The target is an OmpR/PhoB-type domain-containing protein from Bacillales.

Target sequence: MSALLRRRTPKSTIEVDGLLWDEDRFELTYGKHFIKLTPKEFLMVGHLMKNTNKVFTREQLIQLIWGFDSETEGRTIDSHVRNVREKIRQSGFPINDHFITVWGMGYKWIHEME

Starting nanobody, numbered sequentially along the chain: QVQLVETGGGSVQAGDSLTLSCAASERIPGDFLLGWYRQVPGKEREPVAALAVPLDRTNYADSVEGRFTISRDNAKNTMYLRMSSLKPEDTAVYYCAAGDLESNPKVYSYWGQGTQVTVSS

Co-folded model of the target and the binder:
């Protein structure tokens, strides 16, 4: 009985349109470019990429990423999103087509559905 | 409507362990955050534990870290709070909660009605 150890699944990575999110290595890459994010930025991208086409409000993102420490990590979510978008844009990934603002609501990661 | 029902509360002695269960009446399609809160009469509810899905990242209040473990079983639509090394200060009504991205803009969309945990010294 191993309640204290979280078993790693084969799918510790997510890939959307060539952007690779790797939980084990704590790395985001696009092609040959390593995209350096802060730990919280990395986790936010991972949750968004696992929940494509769903809107997260600012309050939902804050609680999800910062949890009970939200007041001590309380820079605006907008500042974190701006930093993440710029870092990913510098890799050449078309971030503006994917990580969008839903005005009046929050943020969404778009992936075209077939 | 999704309903959350807590079970497993009761009276125990300090140092004992107890596991709480929270069953959802049906799967929550947009779930992103699962949590346990507790309330002592006359005080506001306080956070105890949270599980961020689907990455299953856990977060605990300082007062319970190292003693409590949140987990889930997707096949049963059930989450758990395993409480060990219980102290009289853990005496409270415990509530489970679930956030649903498809329901409303609040962090938690659904709450259980609570289960009493009493820890005697």
């Amino acid at each position: 009985m191993s309640a204290l150890l979280r078993r790693r699944t084969p799918k510790s990575t997510i890939e959307v349109d060539g952007l690779l999110w790797d939980e084990d290595r704590f790395e985001l890459t696009y092609g040959k470019h390593f995209i350096k994010l802060t730990p919280k930025e990395f986790l936010m991208v991972g949750h968004l990429m696992k929940n494509t086409n769903k809107v997260f409000t600012r309050e939902q993102l804050i609680q999800l990423i910062w949890g009970f420490d939200s007041e001590t990590e309380g820079r605006t979510i907008d500042s974190h999103v701006r930093n993440v978008r710029e870092k990913i844009r510098q890799s050449g990934f078309p971030i503006n087509d994917h990580f969008i603002t839903v005005w009046g609501m929050g943020y969404k990661w778009i992936h075209e559905m077939e | 409507q999704v309903q959350l029902v807590e079970t497993g509360g009761g009276s125990v002695q300090a140092g004992d362990s107890l596991t709480l269960s929270c069953a959802a009446s049906e799967r929550i399609p947009g779930d992103f955050l699962l949590g346990w809160y507790r309330q002592v009469p006359g005080k506001e509810r306080e956070p105890v534990a949270a599980l961020a899905v689907p990455l299953d990242r856990t977060n605990y209040a300082d007062s319970v870290e190292g003693r409590f473990t949140i987990s889930r079983d997707n096949a049963k639509n059930t989450m758990y709070l395993r409480m060990s090394s219980l102290k009289p200060e853990d005496t409270a009504v415990y509530y489970c909660a679930a956030g649903d991205l498809e329901s409303n803009p609040k962090v938690y969309s659904y709450w259980g009605q609570g289960t009493q945990v009493t820890v005697s010294s």

All structures and outcomes here are computational predictions, judged at the binding interface rather than measured.

The first variant carries F32N in CDR1, and it is a far poorer predicted binder than the starting design. The binder's F32 rests against Q60 and L64 of the target, whereas with asparagine the nanobody cannot be placed reliably. A small polar amide probably cannot cover that surface as a ring does. The starting design remains the reference, the best design so far, on which each variant is built.

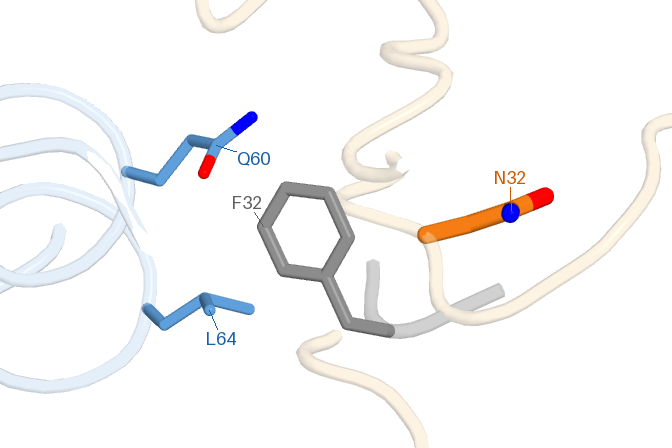
F32N beside target Q60 and L64, with the old side chain in gray, the new one in orange and target residues in blue. These views use one predicted model apiece and draw its polar contacts as dashes; the discussion ignores those that don't recur across predictions.

E102D, in CDR3, outperforms the reference in silico. Both glutamate and aspartate form a salt bridge with the target's K54, so the charge pairing survives on a side chain one methylene shorter. Aspartate may hold it with less flexibility, though the contacts alone do not explain the gain, and the binder's R57 even loses its hydrogen bonds to the backbone of target L64 and I65. This variant becomes the reference, and D102 is carried forward.

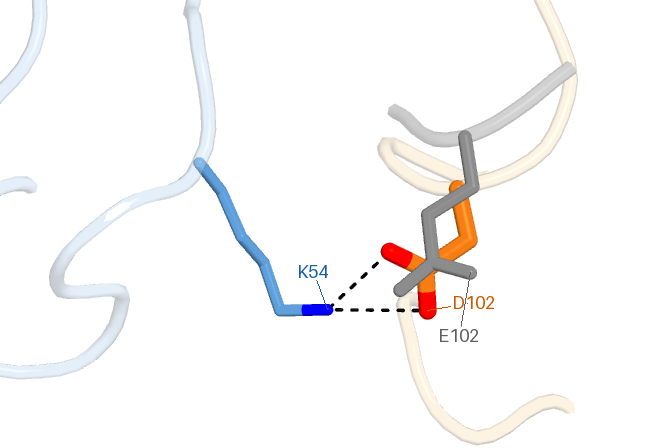
E102D with the target's K54.

The CDR3 replacement K106R is predicted to diminish binding sharply. K106 hydrogen-bonds to target Q60 through its backbone, which arginine could in principle also do while keeping the positive charge. Yet no dependable complex emerges, a result that this contact does not explain.

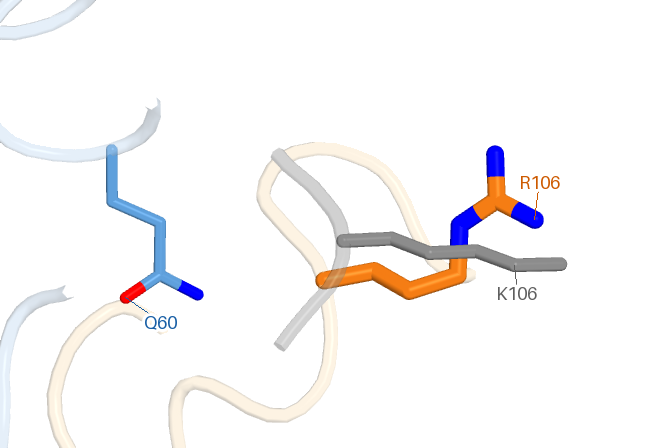
K106R near target Q60, with the variant laid onto the reference's pose.

With K106N, the nanobody also underperforms by a wide margin in silico. Asparagine is shorter than lysine and uncharged, and the model is too uncertain to say whether the backbone bond to target Q60 survives. Lost charge cannot account for both results at this position, since arginine keeps it.

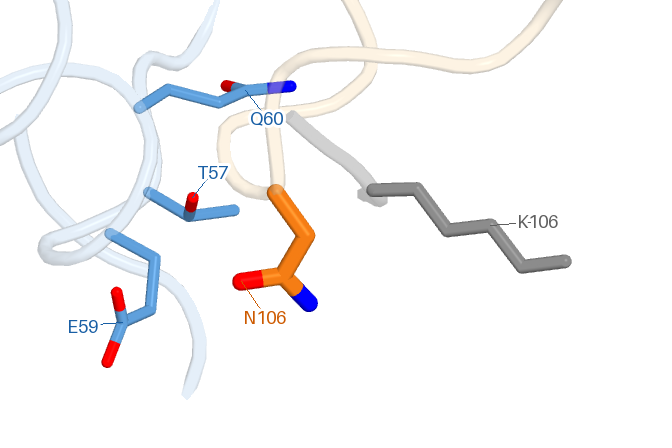
K106N superimposed on the reference's pose, beside target T57, E59 and Q60.

L101V, also in CDR3, makes a much poorer predicted binder. L101 nestles against the target's N51, K54 and F56, while the valine variant has no well-defined binding position. Valine is still hydrophobic, but it is shorter and branches next to the backbone, which suggests that this patch needs leucine's reach and shape.

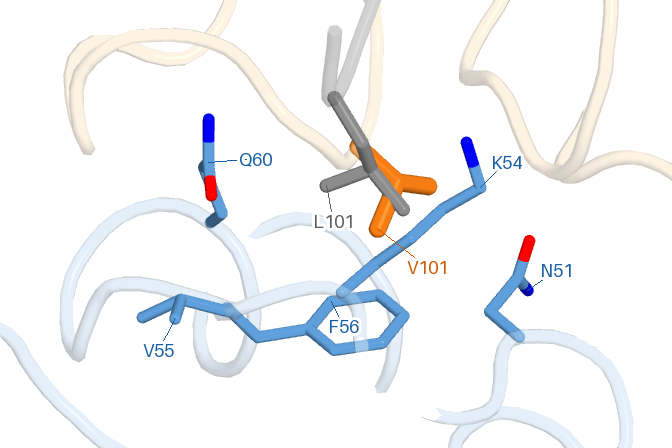
L101V overlaid on the reference's pose, among target N51, K54, V55, F56 and Q60.

Next, D102W is predicted to diminish binding greatly. It trades the carboxylate that pairs with target K54 for a large neutral indole, and the model no longer settles on a complex. The missing charge, the added bulk or both could be responsible.

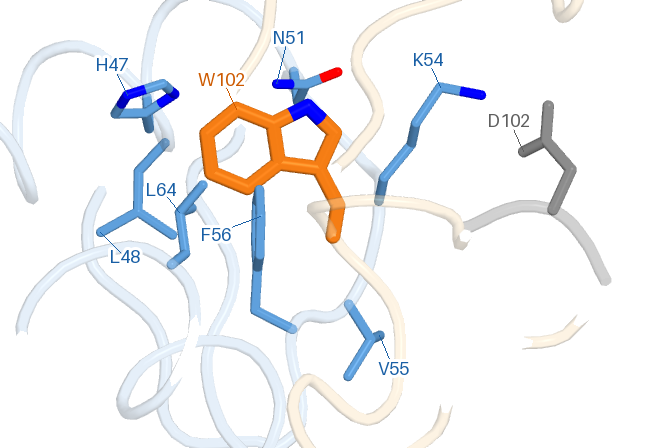
D102W laid onto the reference's pose, with target residues including N51, K54 and F56.

The K106Q variant heavily underperforms the reference in silico. Glutamine keeps the backbone hydrogen bond to target Q60, but the binder's F32 loses contact with target L64, and its N104 loses a backbone bond to Q60. One inference is that the lysine side chain helps to position the surrounding loops, so a residue listed as touching through its backbone may not be free to change.

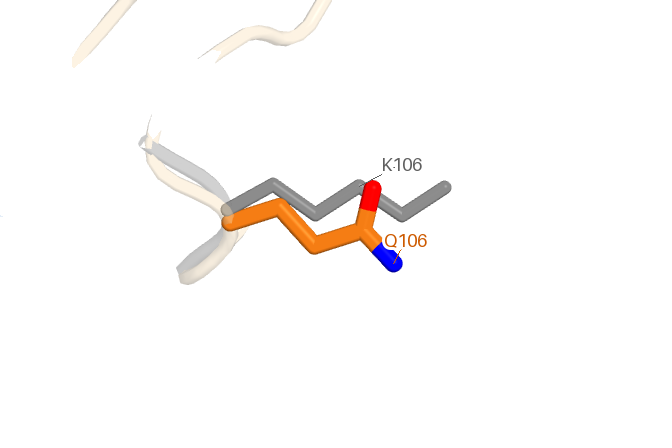
K106Q, with no target residue close enough to be drawn.

Combining F32Y in CDR1, L55I in CDR2 and P105E in CDR3 gives a far poorer predicted binder. In the reference, F32 lies against target F56, Q60 and L64, L55 against W21, H47 and K50, and P105 only grazes T57 and Q60. The variant adds a hydroxyl, moves an aliphatic branch and swaps a rigid proline for a flexible acid. It has no trustworthy placement, and the loss cannot be assigned to any one replacement.

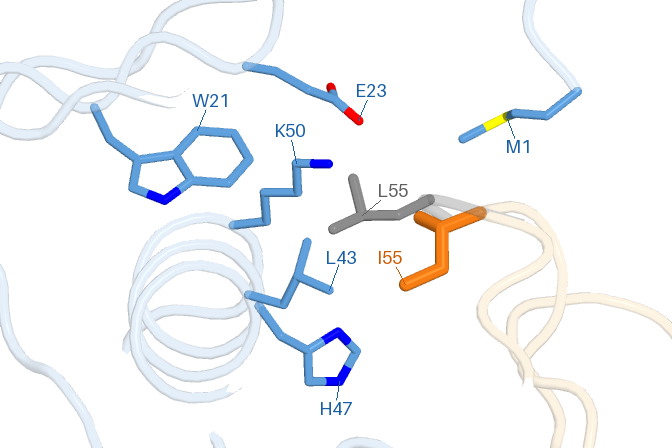
L55I with target M1, W21, E23, L43, H47 and K50.

F32Y together with the CDR2 replacements V53T and P54Q is predicted to diminish binding. Y32 keeps the ring's contacts and adds a hydrogen bond to target Q60. Where P54 leaned on target K50, Q54 bonds to K50 through its backbone, lies against H47 and hydrogen-bonds to H47 and N51. The binder's P105 and V107 also gain contacts with Q60.

Against this, T53 loses the backbone bond that valine made to target H47, the binder's L55 comes away from W21 and K50, and its L101 comes away from K54. The new polar bonds, which must compete with water, may not repay the lost packing, although no replacement is tested separately.

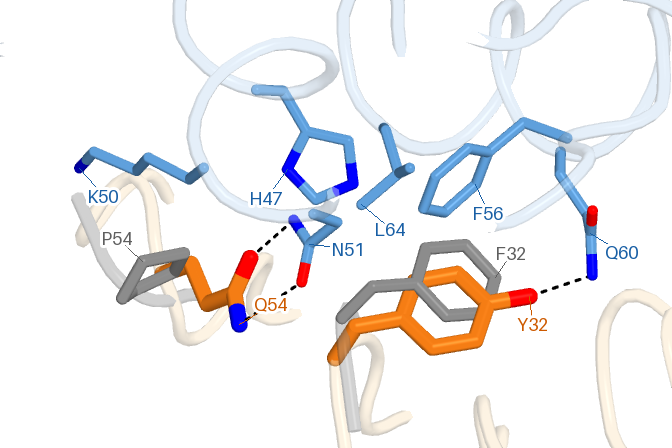
F32Y and P54Q with target H47, K50, N51, F56, Q60 and L64.

K106T underperforms severely in silico. A short, branched threonine takes the place of the long lysine, and the arrangement with its backbone bond to target Q60 gives way to an uncertain one. Along with arginine, asparagine and glutamine, this suggests a preference for lysine itself, for reasons the direct contact leaves open.

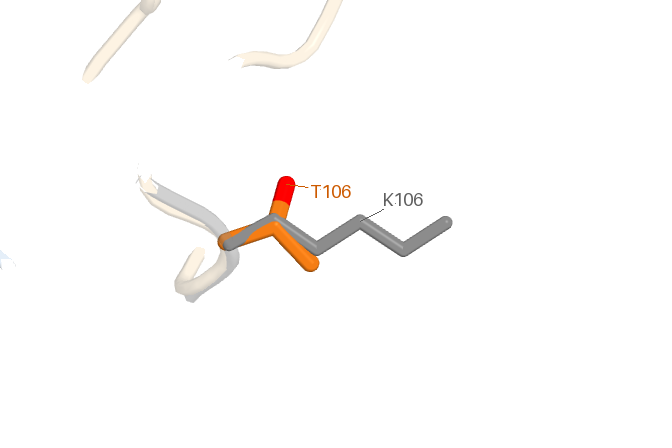
K106T, shown without target residues because none is near enough.

In CDR2, P54D yields a much poorer predicted binder. P54 sits against the target's K50, so an acid might seem a natural partner, but the variant cannot be docked with any certainty. Proline restricts the backbone, and the loop shape it supports may matter more than a possible charge pair.

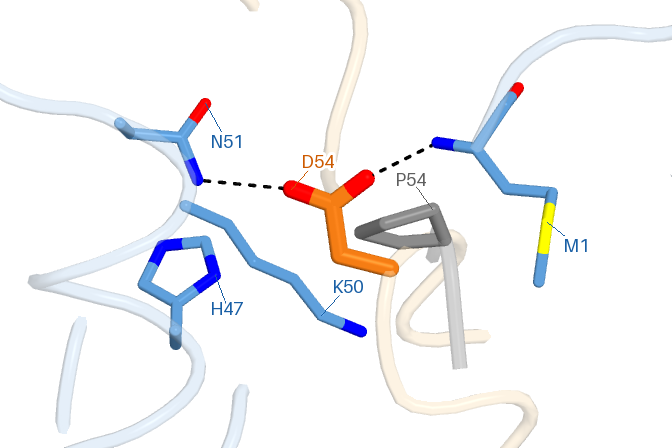
P54D near target M1, H47, K50 and N51.

The replacement D102Q is predicted to diminish binding steeply. Glutamine can hydrogen-bond but cannot form aspartate's salt bridge to target K54, and no convincing complex is found. Because it is close in size to the original glutamate, which does form the bridge, the result points to negative charge as the important feature here.

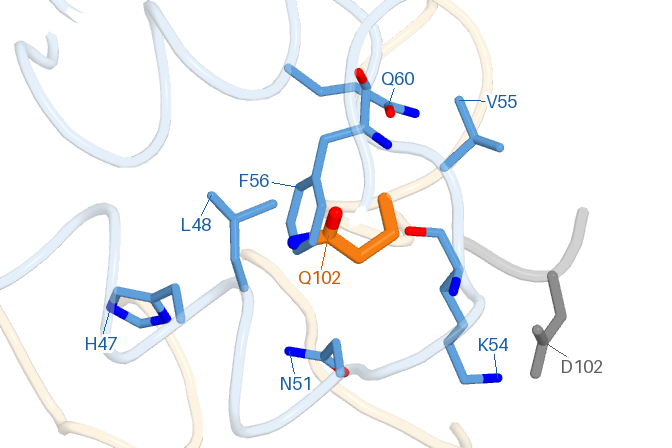
D102Q placed on the reference's pose, with target residues including N51, K54 and F56.

A variant with F32L, D102Y and N104D greatly underperforms the reference in silico. It removes the ring that meets target F56, Q60 and L64, takes away the acid paired with K54, and puts a charge on a CDR3 residue whose backbone bonds to Q60. Its binding position is unresolved. Losing the salt bridge would fit the other results at position 102, but all three replacements may contribute.

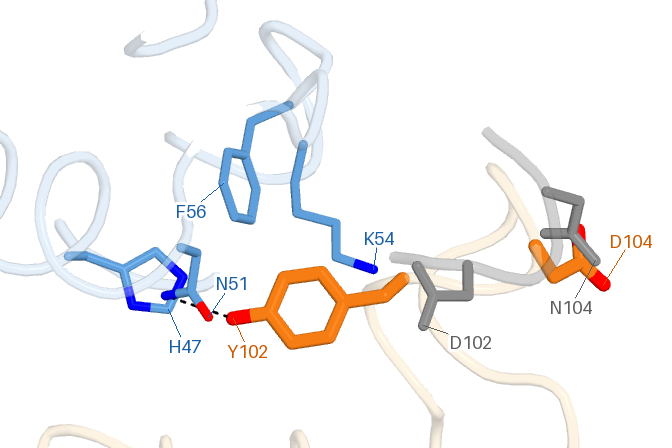
D102Y and N104D with target H47, N51, K54 and F56.

F32Y with A52W and R57V, the latter two in CDR2, is a far poorer predicted binder. In the reference, the binder's A52 just brushes target H47 and L64, close to the surface F32 covers, and R57 rests on L43. The variant has no reliable fit. Tryptophan may be too large for the space and valine too short to reach L43, but these effects cannot be separated.

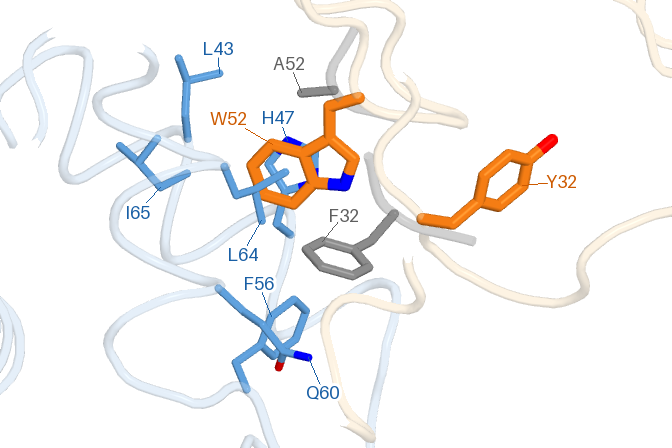
A52W and F32Y laid onto the reference's pose, with target L43, H47, F56, Q60, L64 and I65.

Together, A52L, P105L and V107K are predicted to diminish binding drastically. The binder's A52 and P105 make only glancing contact, while V107 in CDR3 sits against target E59 and Q63. Lysine near E59 looks attractive on charge alone, yet the model finds no clear way to seat this variant. Crowding or an altered CDR3 shape is plausible, with no single cause identifiable.

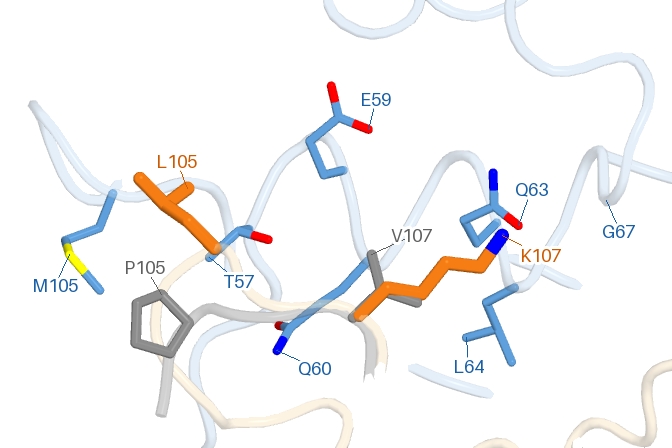
V107K and P105L overlaid on the reference's pose, with target residues including T57, E59, Q60 and Q63.

L33F, in CDR1, underperforms by a large margin in silico. L33 contacts the target's Q63, and with phenylalanine the complex becomes uncertain. The side chain stays hydrophobic, so the broad, rigid ring may simply fit badly where leucine sits.

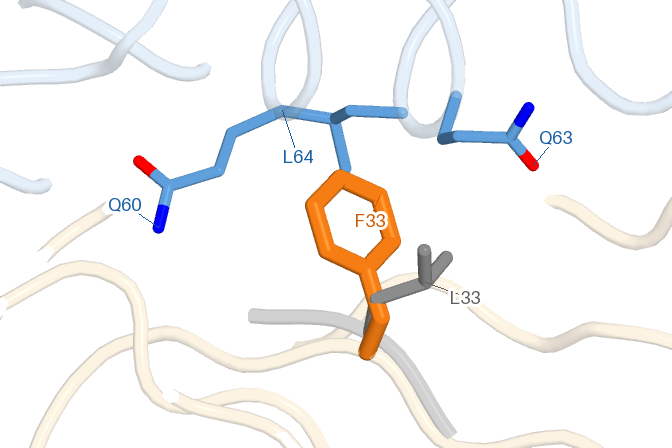
L33F superimposed on the reference's pose, beside target Q60, Q63 and L64.

Going smaller with L33V also produces a much poorer predicted binder, again without a dependable placement. Valine may fall short of target Q63, which leucine reaches. With both a larger and a smaller hydrophobic residue disfavored, this position seems to select for shape.

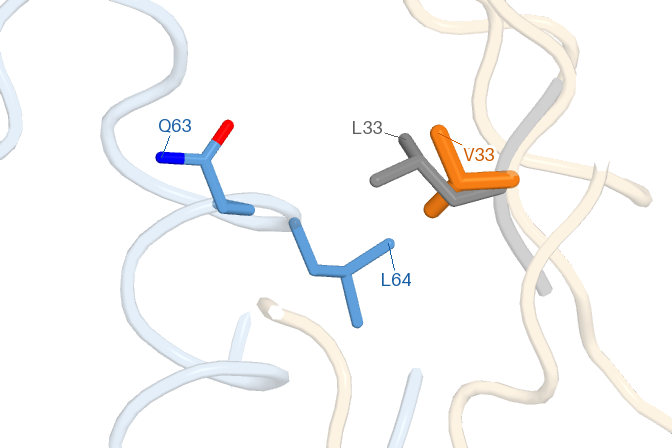
L33V on the reference's pose, next to target Q63 and L64.

The CDR2 replacement N59Y is predicted to diminish binding strongly. N59 lies against the target's F68 and hydrogen-bonds to its backbone. Tyrosine could in principle stack with F68, but no credible complex results. A compact amide probably suits the geometry of that backbone bond better than a long phenol does.

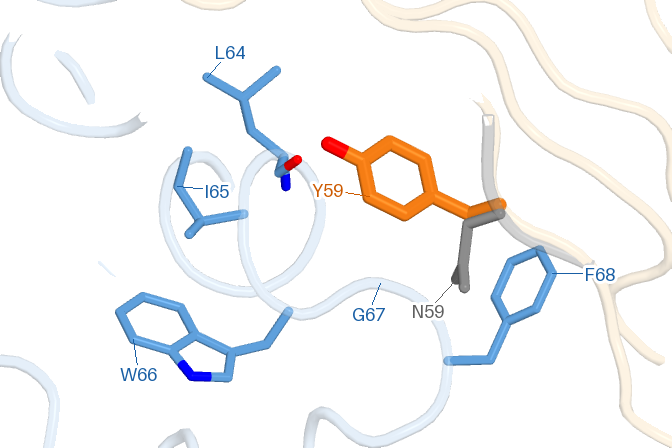
N59Y laid onto the reference's pose, with target L64, I65, W66, G67 and F68.

The combination of F32Y, L55F and P105M is predicted to boost binding. L55 met target W21, H47 and K50; F55 keeps W21 and H47, gives up K50 and extends to S12, I14 and G46. Where P105 only grazed the target, the binder's M105 now lies against T57 and the target's own M105. Y32 stays on target Q60 and L64 but not F56. Elsewhere, the binder's V107 gains contact with Q60, while its N104 loses the backbone bond to that residue.

Broader nonpolar packing by the ring at 55 and the flexible methionine at 105 is a plausible reason, though no replacement can be credited alone, and F32Y also appears in variants that underperform. This variant becomes the reference.

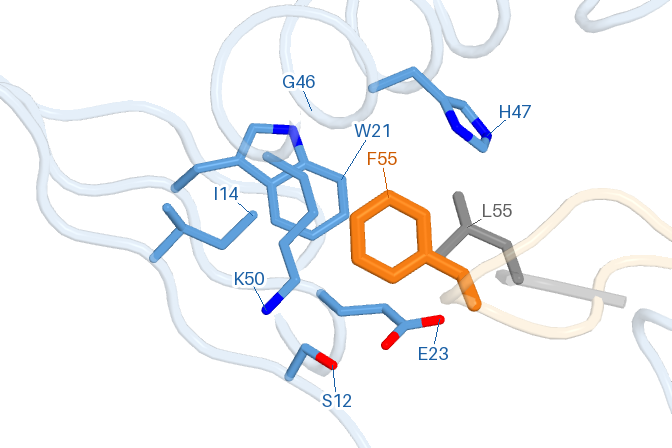
L55F among target S12, I14, W21, E23, G46, H47 and K50.

The best design overall thus carries F32Y, L55F, E102D and P105M. It is a far better predicted binder than the starting nanobody, and its interface is modelled with confidence.

Final sequence: QVQLVETGGGSVQAGDSLTLSCAASERIPGDYLLGWYRQVPGKEREPVAALAVPFDRTNYADSVEGRFTISRDNAKNTMYLRMSSLKPEDTAVYYCAAGDLDSNMKVYSYWGQGTQVTVSS

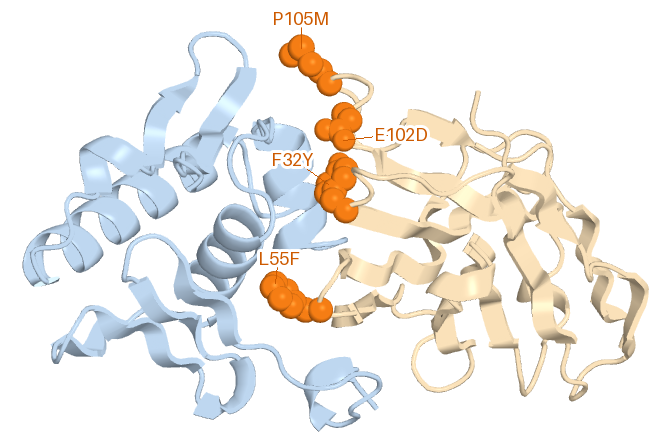
The whole final complex, with the target in pale blue, the binder in pale orange and the side chains that differ from the start as orange spheres.

Against this target, the predictions favor an acid at binder position 102 to pair with target K54, preferably aspartate. They favor leucine at 101 against N51, K54 and F56, leucine at 33 against Q63 and L64, and an aromatic ring at 32 over Q60 and L64. Asparagine suits position 59, where it bonds to the backbone of target F68, a residue also contacted by the binder's P47 and A50. Proline at 54 and lysine at 106 are best retained, and the best design also keeps R57 on target L43 and V107 on E59, Q60 and Q63. Larger nonpolar side chains, phenylalanine at 55 toward target I14 and W21 and methionine at 105 toward T57, are favored as a set with Y32.

The predictions argue against neutralizing position 102, resizing the leucines at 33 and 101, putting a small polar residue at 32 or a bulky ring at 59, and adding charges or hydrogen bonds at the expense of existing packing.